# Minibinder substitutions against a Desulfurobacterium NusG-like protein

The target was a NusG-like N-terminal domain-containing protein from Desulfurobacterium.

Target sequence: MSSIISEPKWYIVSIKPRKEKIVFVQFERVNIEYFYPIIKVKKGKLLKEEPLFPGYMFAKFAIAEHFNNVRYARGVKDIVRFGRNIPYIDESFIENLKEKTNSIIDFGKVDLKEGDVVKIKEGPYQGFNRSGAETQKR

Starting minibinder: DSSDIDIYIEADGDELTISIDVEGLNPAEGKLLVLLIINRHPPIRSLLKKYRNKRIKLTVKDGKTITLEVERDEEDGEIRAKDVSESE

Co-folded model of the target and the binder:
Amino acid sequence: MSSIISEPKWYIVSIKPRKEKIVFVQFERVNIEYFYPIIKVKKGKLLKEEPLFPGYMFAKFAIAEHFNNVRYARGVKDIVRFGRNIPYIDESFIENLKEKTNSIIDFGKVDLKEGDVVKIKEGPYQGFNRSGAETQKR
Amino acid sequence: DSSDIDIYIEADGDELTISIDVEGLNPAEGKLLVLLIINRHPPIRSLLKKYRNKRIKLTVKDGKTITLEVERDEEDGEIRAKDVSESE
Repeated sequence: MSSIISEPKWYIVSIKPRKEKIVFVQFERVNIEYFYPIIKVKKGKLLKEEPLFPGYMFAKFAIAEHFNNVRYARGVKDIVRFGRNIPYIDESFIENLKEKTNSIIDFGKVDLKEGDVVKIKEGPYQGFNRSGAETQKR
Repeated sequence: DSSDIDIYIEADGDELTISIDVEGLNPAEGKLLVLLIINRHPPIRSLLKKYRNKRIKLTVKDGKTITLEVERDEEDGEIRAKDVSESE
């Protein structure tokens, strides 16, 4: 609880059911940048638009300035946290999602058996498996 | 830097454990990964229906574990992940 982040960061915001548009309006009024990823999914011959993460959106803001404006905004359920920590999302992760939501996503088929290892090769998963990419240089 | 996601599935009695080996995820990114996996892959959702009221443990390879409760809403059939705890 002691340290307060003063720079804007991307956070995950949990939304009450069917309150997405109300939250968008609230964030627009206070100039909070947000991103609610909608994807196009092919279902047979139909193309449907669906939320990538139903019930969740991203918002870029400074906790020090906007915590209450976000946490208690109409339609917001909570800001995603783990214990006392409110983790933020790397900017590059958000940029990757924006690229994927500009295209049609096919999640593919997965054969599944208990006791097996299942590989998922299709969908927007490449950004999730980052090695400790840092660095090797000194 | 494209990598497949490997998912290990173990069932023991009434418990289902799903382990996902990834590197370098923070807890928020791990939650998003779990949400994608359970919501976007029908065979995984079908398996989860067999283990009502069971917990799914996401194991992140950097030594962190995210444990989520998974439940199925009987009225609409949606599978939901609840945050239960973060552990090391």

All structures and outcomes here were computed, and none was measured experimentally.

## L25F and L33Y

The first candidate, carrying L25F and L33Y, ranked far lower than the starting design. The binder's Leu25, in a loop, had touched target Phe128, while Leu33 in helix 1 lay against target Tyr125 and Phe128. Larger rings may have crowded this aromatic patch, but the candidate gave no reliable complex to inspect.

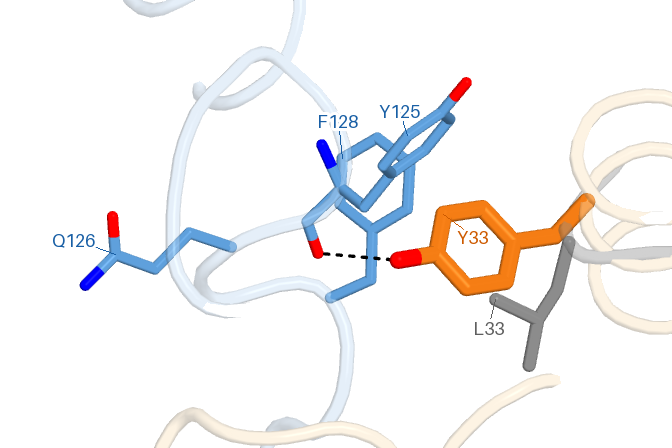
L33Y beside target Tyr125, Gln126 and Phe128, with the old side chain gray, the new one orange and target residues blue. In every panel, a dashed line is a polar contact in that particular model; the text follows the consensus of the predictions, so the two can differ.

## D6N and L32R

Pairing D6N with L32R was predicted to be very harmful. Asp6, in the binder's first strand, had formed a salt bridge with target Lys119, and Leu32 had sat among target Ile12, Phe53, Phe58, Phe93 and Phe128. No dependable pose emerged. Removing an ion pair and pushing a charge into a hydrophobic patch were both plausible costs.

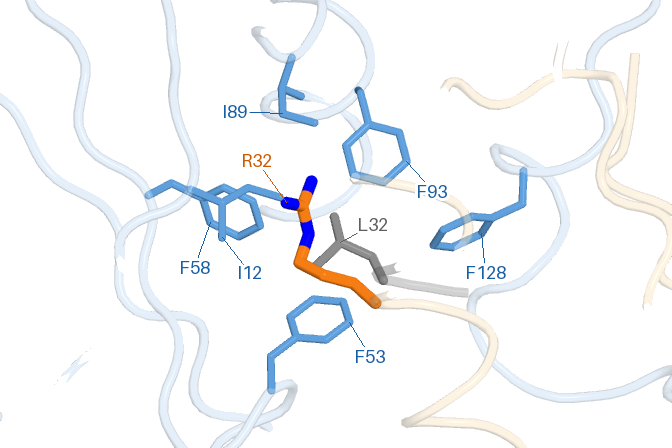
L32R, laid onto the earlier pose, with target Ile12, Phe53, Phe58 and Phe93.

## L36F and E86W

With L36F and E86W, the binder underperformed the starting design in silico. Its Leu36 had nestled between target Leu52, Phe53, Tyr125 and Phe128, whereas Glu86 in strand 5 only grazed target Phe82. Crowding at the more enclosed position 36 seemed the likelier problem, although the placement was too uncertain to tell.

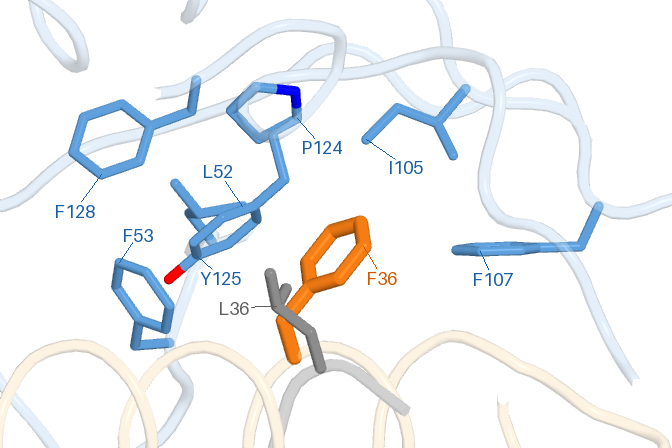
L36F with target Leu52, Phe53, Tyr125 and Phe128.

## I7L and A28V

I7L with A28V was predicted to destabilize the complex. Binder Ile7 had made a backbone hydrogen bond with target Val118 and touched Ile120, and Ala28 in helix 1 had faced target Ile12 and Pro87. Valine is bulkier than alanine and less suited to helices, but without a trustworthy model neither substitution could be blamed.

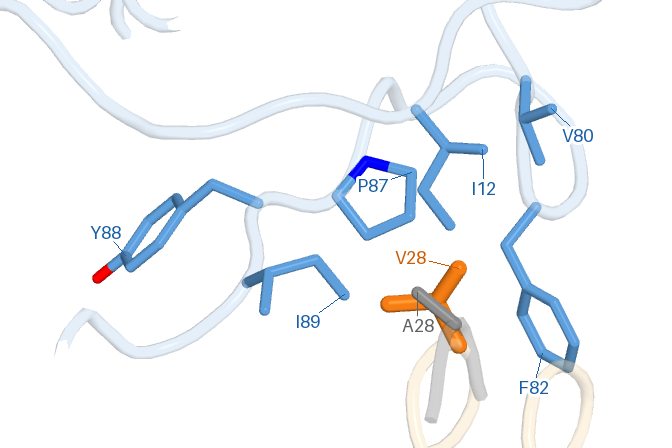
A28V with target Ile12, Phe82 and Pro87.

## I9M and H41F

The candidate with I9M and H41F ranked lower. Binder Ile9 had touched target Leu112 and hydrogen-bonded to Gly115 through the backbone. His41, in the loop after helix 1, had lain against target Phe107, Val110 and Ile120 and hydrogen-bonded to Tyr125. Phenylalanine cannot make that side-chain bond, a possible cost, though the new contacts were unresolved.

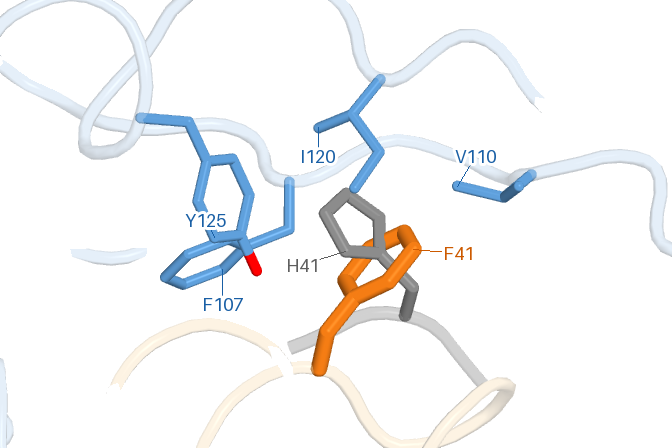
H41F with target Phe107, Val110, Ile120 and Tyr125.

## I7M and L32P

I7M and L32P together were predicted to be harmless, ranking about level with the starting design, which remained the running best. Binder Met7 kept the backbone bond to target Val118. The binder settled differently, with Pro32 meeting target Ile12, Phe82, Pro87 and Ile89, and binder Leu33 reaching target Phe93. New nonpolar contacts may have offset the losses, surprisingly for a residue that usually disrupts helices.

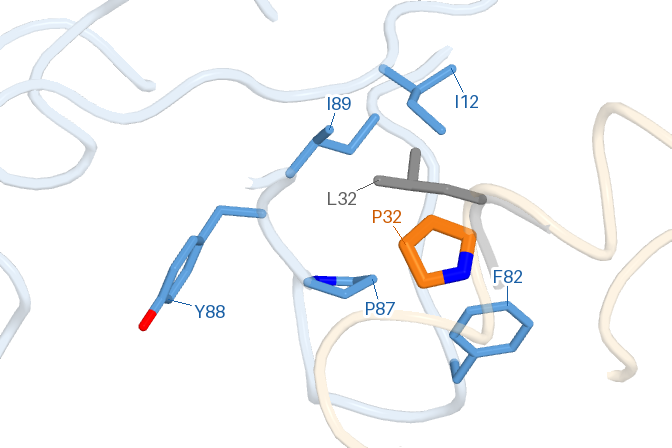
L32P with target Ile12, Phe82, Pro87 and Ile89, the old binder laid onto the new pose.

## N26V and H41W

N26V plus H41W underperformed in silico. The binder's loop residue Asn26 had hydrogen-bonded to the backbone of target Tyr88, and His41 to target Tyr125. Valine has no polar side-chain group, and tryptophan needs much more room than histidine. Either could have mattered, and no credible pose was available to separate them.

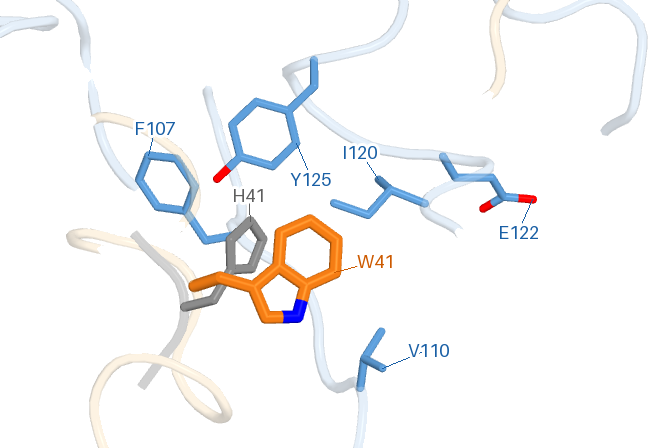
H41W with target Phe107, Val110, Ile120 and Tyr125.

## I7L and I9A

Combining I7L with I9A ranked far higher, and this candidate became the running best. Binder Leu7 kept the contacts with target Val118 and Ile120 and added Leu112. Ala9 still touched target Leu112 and now made backbone hydrogen bonds with Asp116 as well as Gly115. Binder Arg40 also gained a bond to the backbone of target Leu52.

The smaller side chain may have let the two strands pair more closely, although neither substitution was tested alone. Leu7 was evidently acceptable here, which cast suspicion on A28V in the earlier pairing.

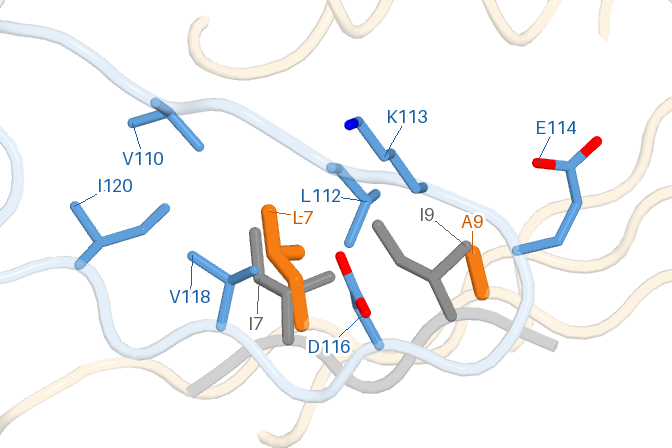
I7L and I9A with target Leu112, Asp116, Val118 and Ile120.

## A28V and H41Y

Added to the running best, A28V and H41Y were predicted to destabilize the complex severely. Binder Val28 kept target Pro87 but lost Ile12. Tyr41 touched target Phe107 and Ile120 but lacked the hydrogen bonds His41 had made to Tyr125 and the Val110 backbone. Both positions seemed to resist extra bulk, consistent with the earlier candidates, though their shares of the loss were unknown.

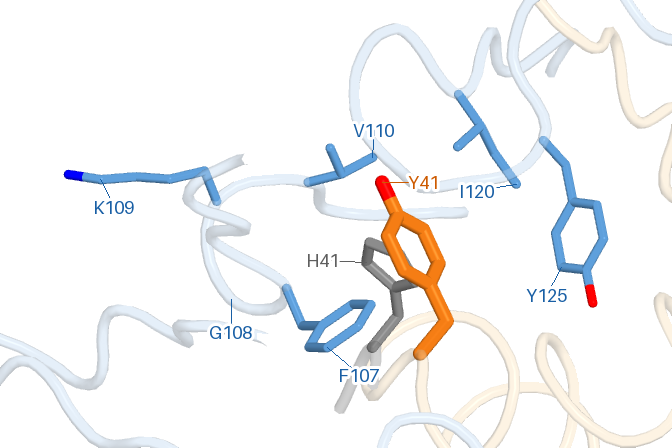
H41Y with target Phe107, Val110, Ile120 and Tyr125.

## I5V and K31F

I5V with K31F outperformed the running best in silico and replaced it. Binder Val5 preserved what Ile5 had been doing, bonding to the backbone of target Ile120 and touching Ile120 and Tyr125. In helix 1, Lys31 had reached only target Phe82, whereas Phe31 also met Ile12, Tyr56 and Val80. An aromatic ring covering this largely nonpolar surface was the likelier source of the gain, though it was not isolated.

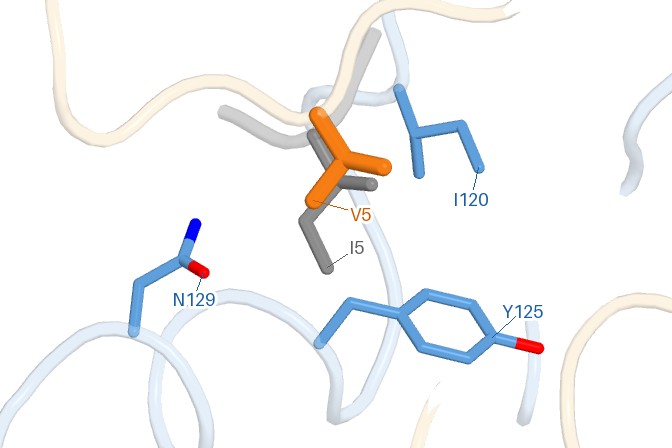
I5V with target Ile120, Tyr125 and Asn129.

## L25Y and V84L

The L25Y and V84L candidate ranked lower than the running best. Binder Tyr25 traded leucine's contacts with target Phe128 and Asn129 for a hydrogen bond to Glu122. Leu84, in strand 5, still touched target Phe82 but lost the backbone bond to Gly83. The new polar contact apparently did not repay these losses.

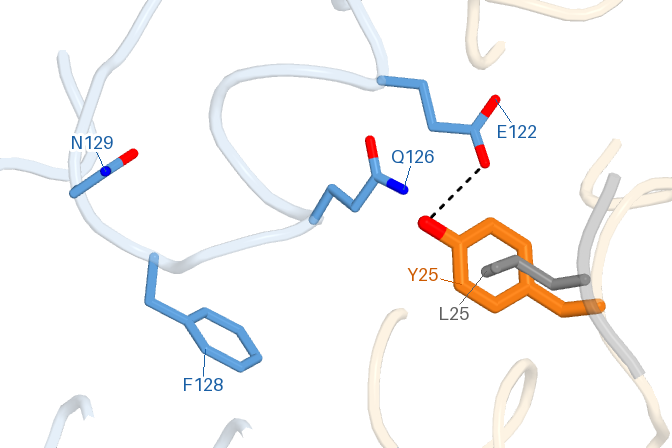
L25Y with target Glu122, Phe128 and Asn129.

## L7H and D73N

L7H and D73N were predicted to be strongly harmful. Binder His7 lost leucine's hold on target Val118 and Ile120, the binder moved, and neighbouring Val5, Asp6 and Tyr8 lost target contacts too. Position 73 in strand 4 only brushed target Pro17 with either side chain. A polar ring at the nonpolar position 7 was therefore the more probable cause.

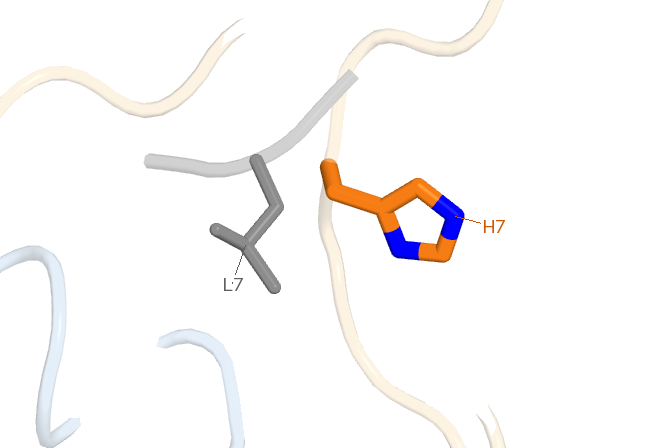
L7H, with the old binder laid onto the new pose and no target residue near enough to draw.

## L7H and A11N

Paired with A11N instead, L7H again ranked far lower. Binder position 11 made no lasting contact with the target as alanine or asparagine. His7 again left target Val118 and Ile120, and the same neighbouring strand contacts vanished as the binder moved. The repeated pattern strengthened the case against histidine here.

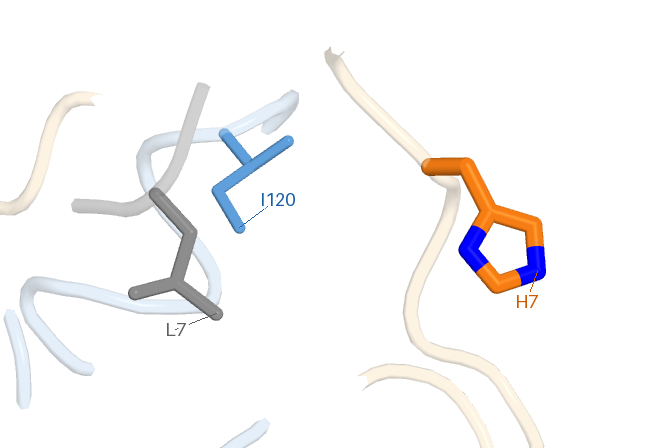
L7H with target Ile120, the old binder laid onto the new pose.

## A9G and E29R

A9G with E29R underperformed by a wide margin in silico. Binder Arg29 replaced glutamate's like-charge approach to target Asp90 with a salt bridge and still touched Phe93. However, Gly9 lost the backbone bond to target Asp116, and binder Asp6 lost its salt bridge with target Lys119. Glycine's flexibility may have loosened the strand, masking any benefit from the new charge pair.

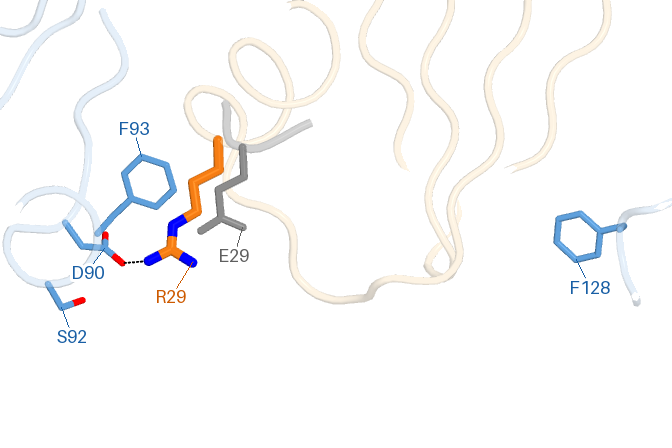
E29R with target Asp90, Ser92 and Phe93.

## Y8T and I18Y

Y8T and I18Y left the ranking essentially unchanged, and the running best was retained. Binder Tyr8 had rested on target Val117, whereas Thr8 only skimmed Asp116 and Val117. Position 18 in strand 2 had no persistent target contact before or after. Threonine suits strands, and the tyrosine ring appeared dispensable.

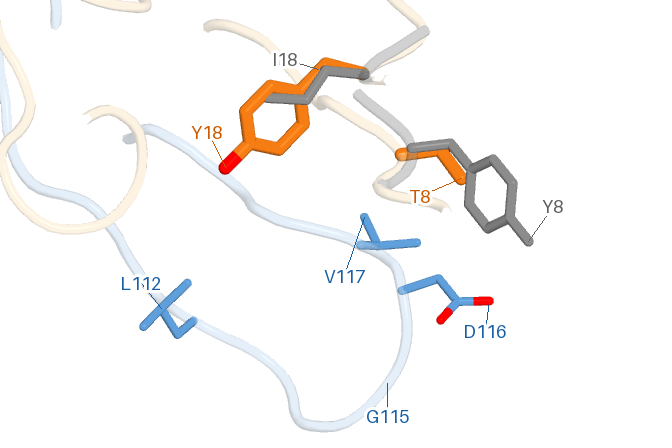
Y8T and I18Y with target Leu112, Asp116 and Val117.

## L7K and P27L

L7K with P27L was predicted to destabilize the complex greatly. Binder Leu27 touched target Phe82 as proline had, but Lys7 lost target Val118 and Ile120. The binder moved and forfeited backbone bonds to target Ile120 and Asp116. As with histidine, a polar side chain at position 7 probably undid the strand pairing.

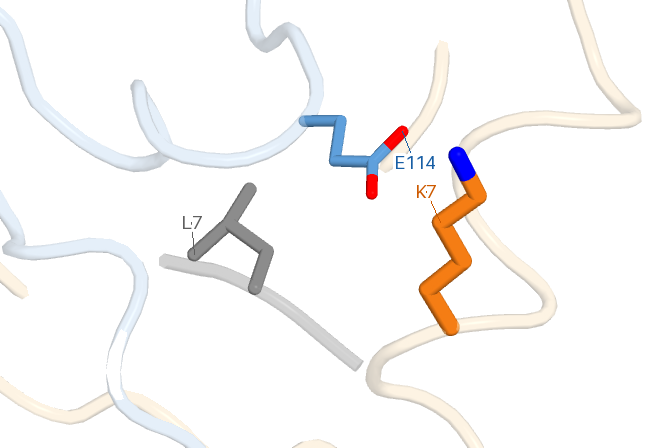
L7K with target Glu114, the old binder laid onto the new pose.

## The resulting design

The best design carried I5V, I7L, I9A and K31F. It ranked far higher than the start, with a confidently predicted interface.

Final sequence: DSSDVDLYAEADGDELTISIDVEGLNPAEGFLLVLLIINRHPPIRSLLKKYRNKRIKLTVKDGKTITLEVERDEEDGEIRAKDVSESE

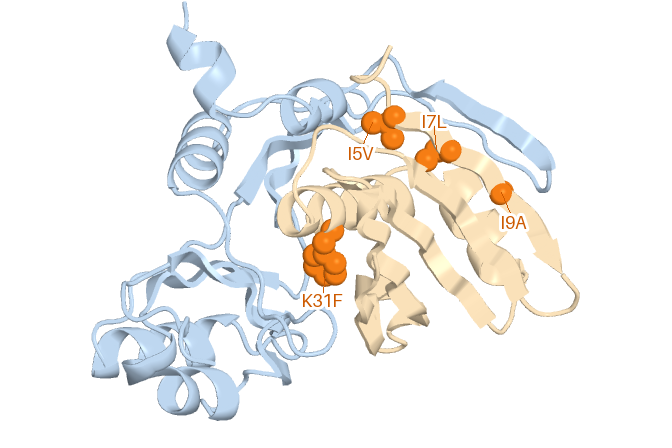
The whole final complex, with the target pale blue, the binder pale orange and side chains differing from the start as orange spheres.

## What the predictions favored

The predictions favored a binder strand paired with target Asp116, Val118 and Ile120. It was best served by valine at position 5, leucine at 7 and alanine at 9, with Asp6 facing target Lys119. Candidates with histidine or lysine at 7, or glycine at 9, lost pairing, while position 8 was more forgiving.

Helix 1 supplied the main hydrophobic face. The best design placed Phe31 against target Ile12, Tyr56, Val80 and Phe82, and Leu32, Leu33, Leu35 and Leu36 across the patch around target Phe53, Phe93, Tyr125 and Phe128. Binder Arg40 and His41 added polar anchors at target Glu50 and Tyr125, respectively.

Candidates ranked lower with larger rings at binder positions 25, 33, 36 or 41, valine at 28, or arginine at 32. Because every substitution came in a pair, these were cautions rather than proven rules.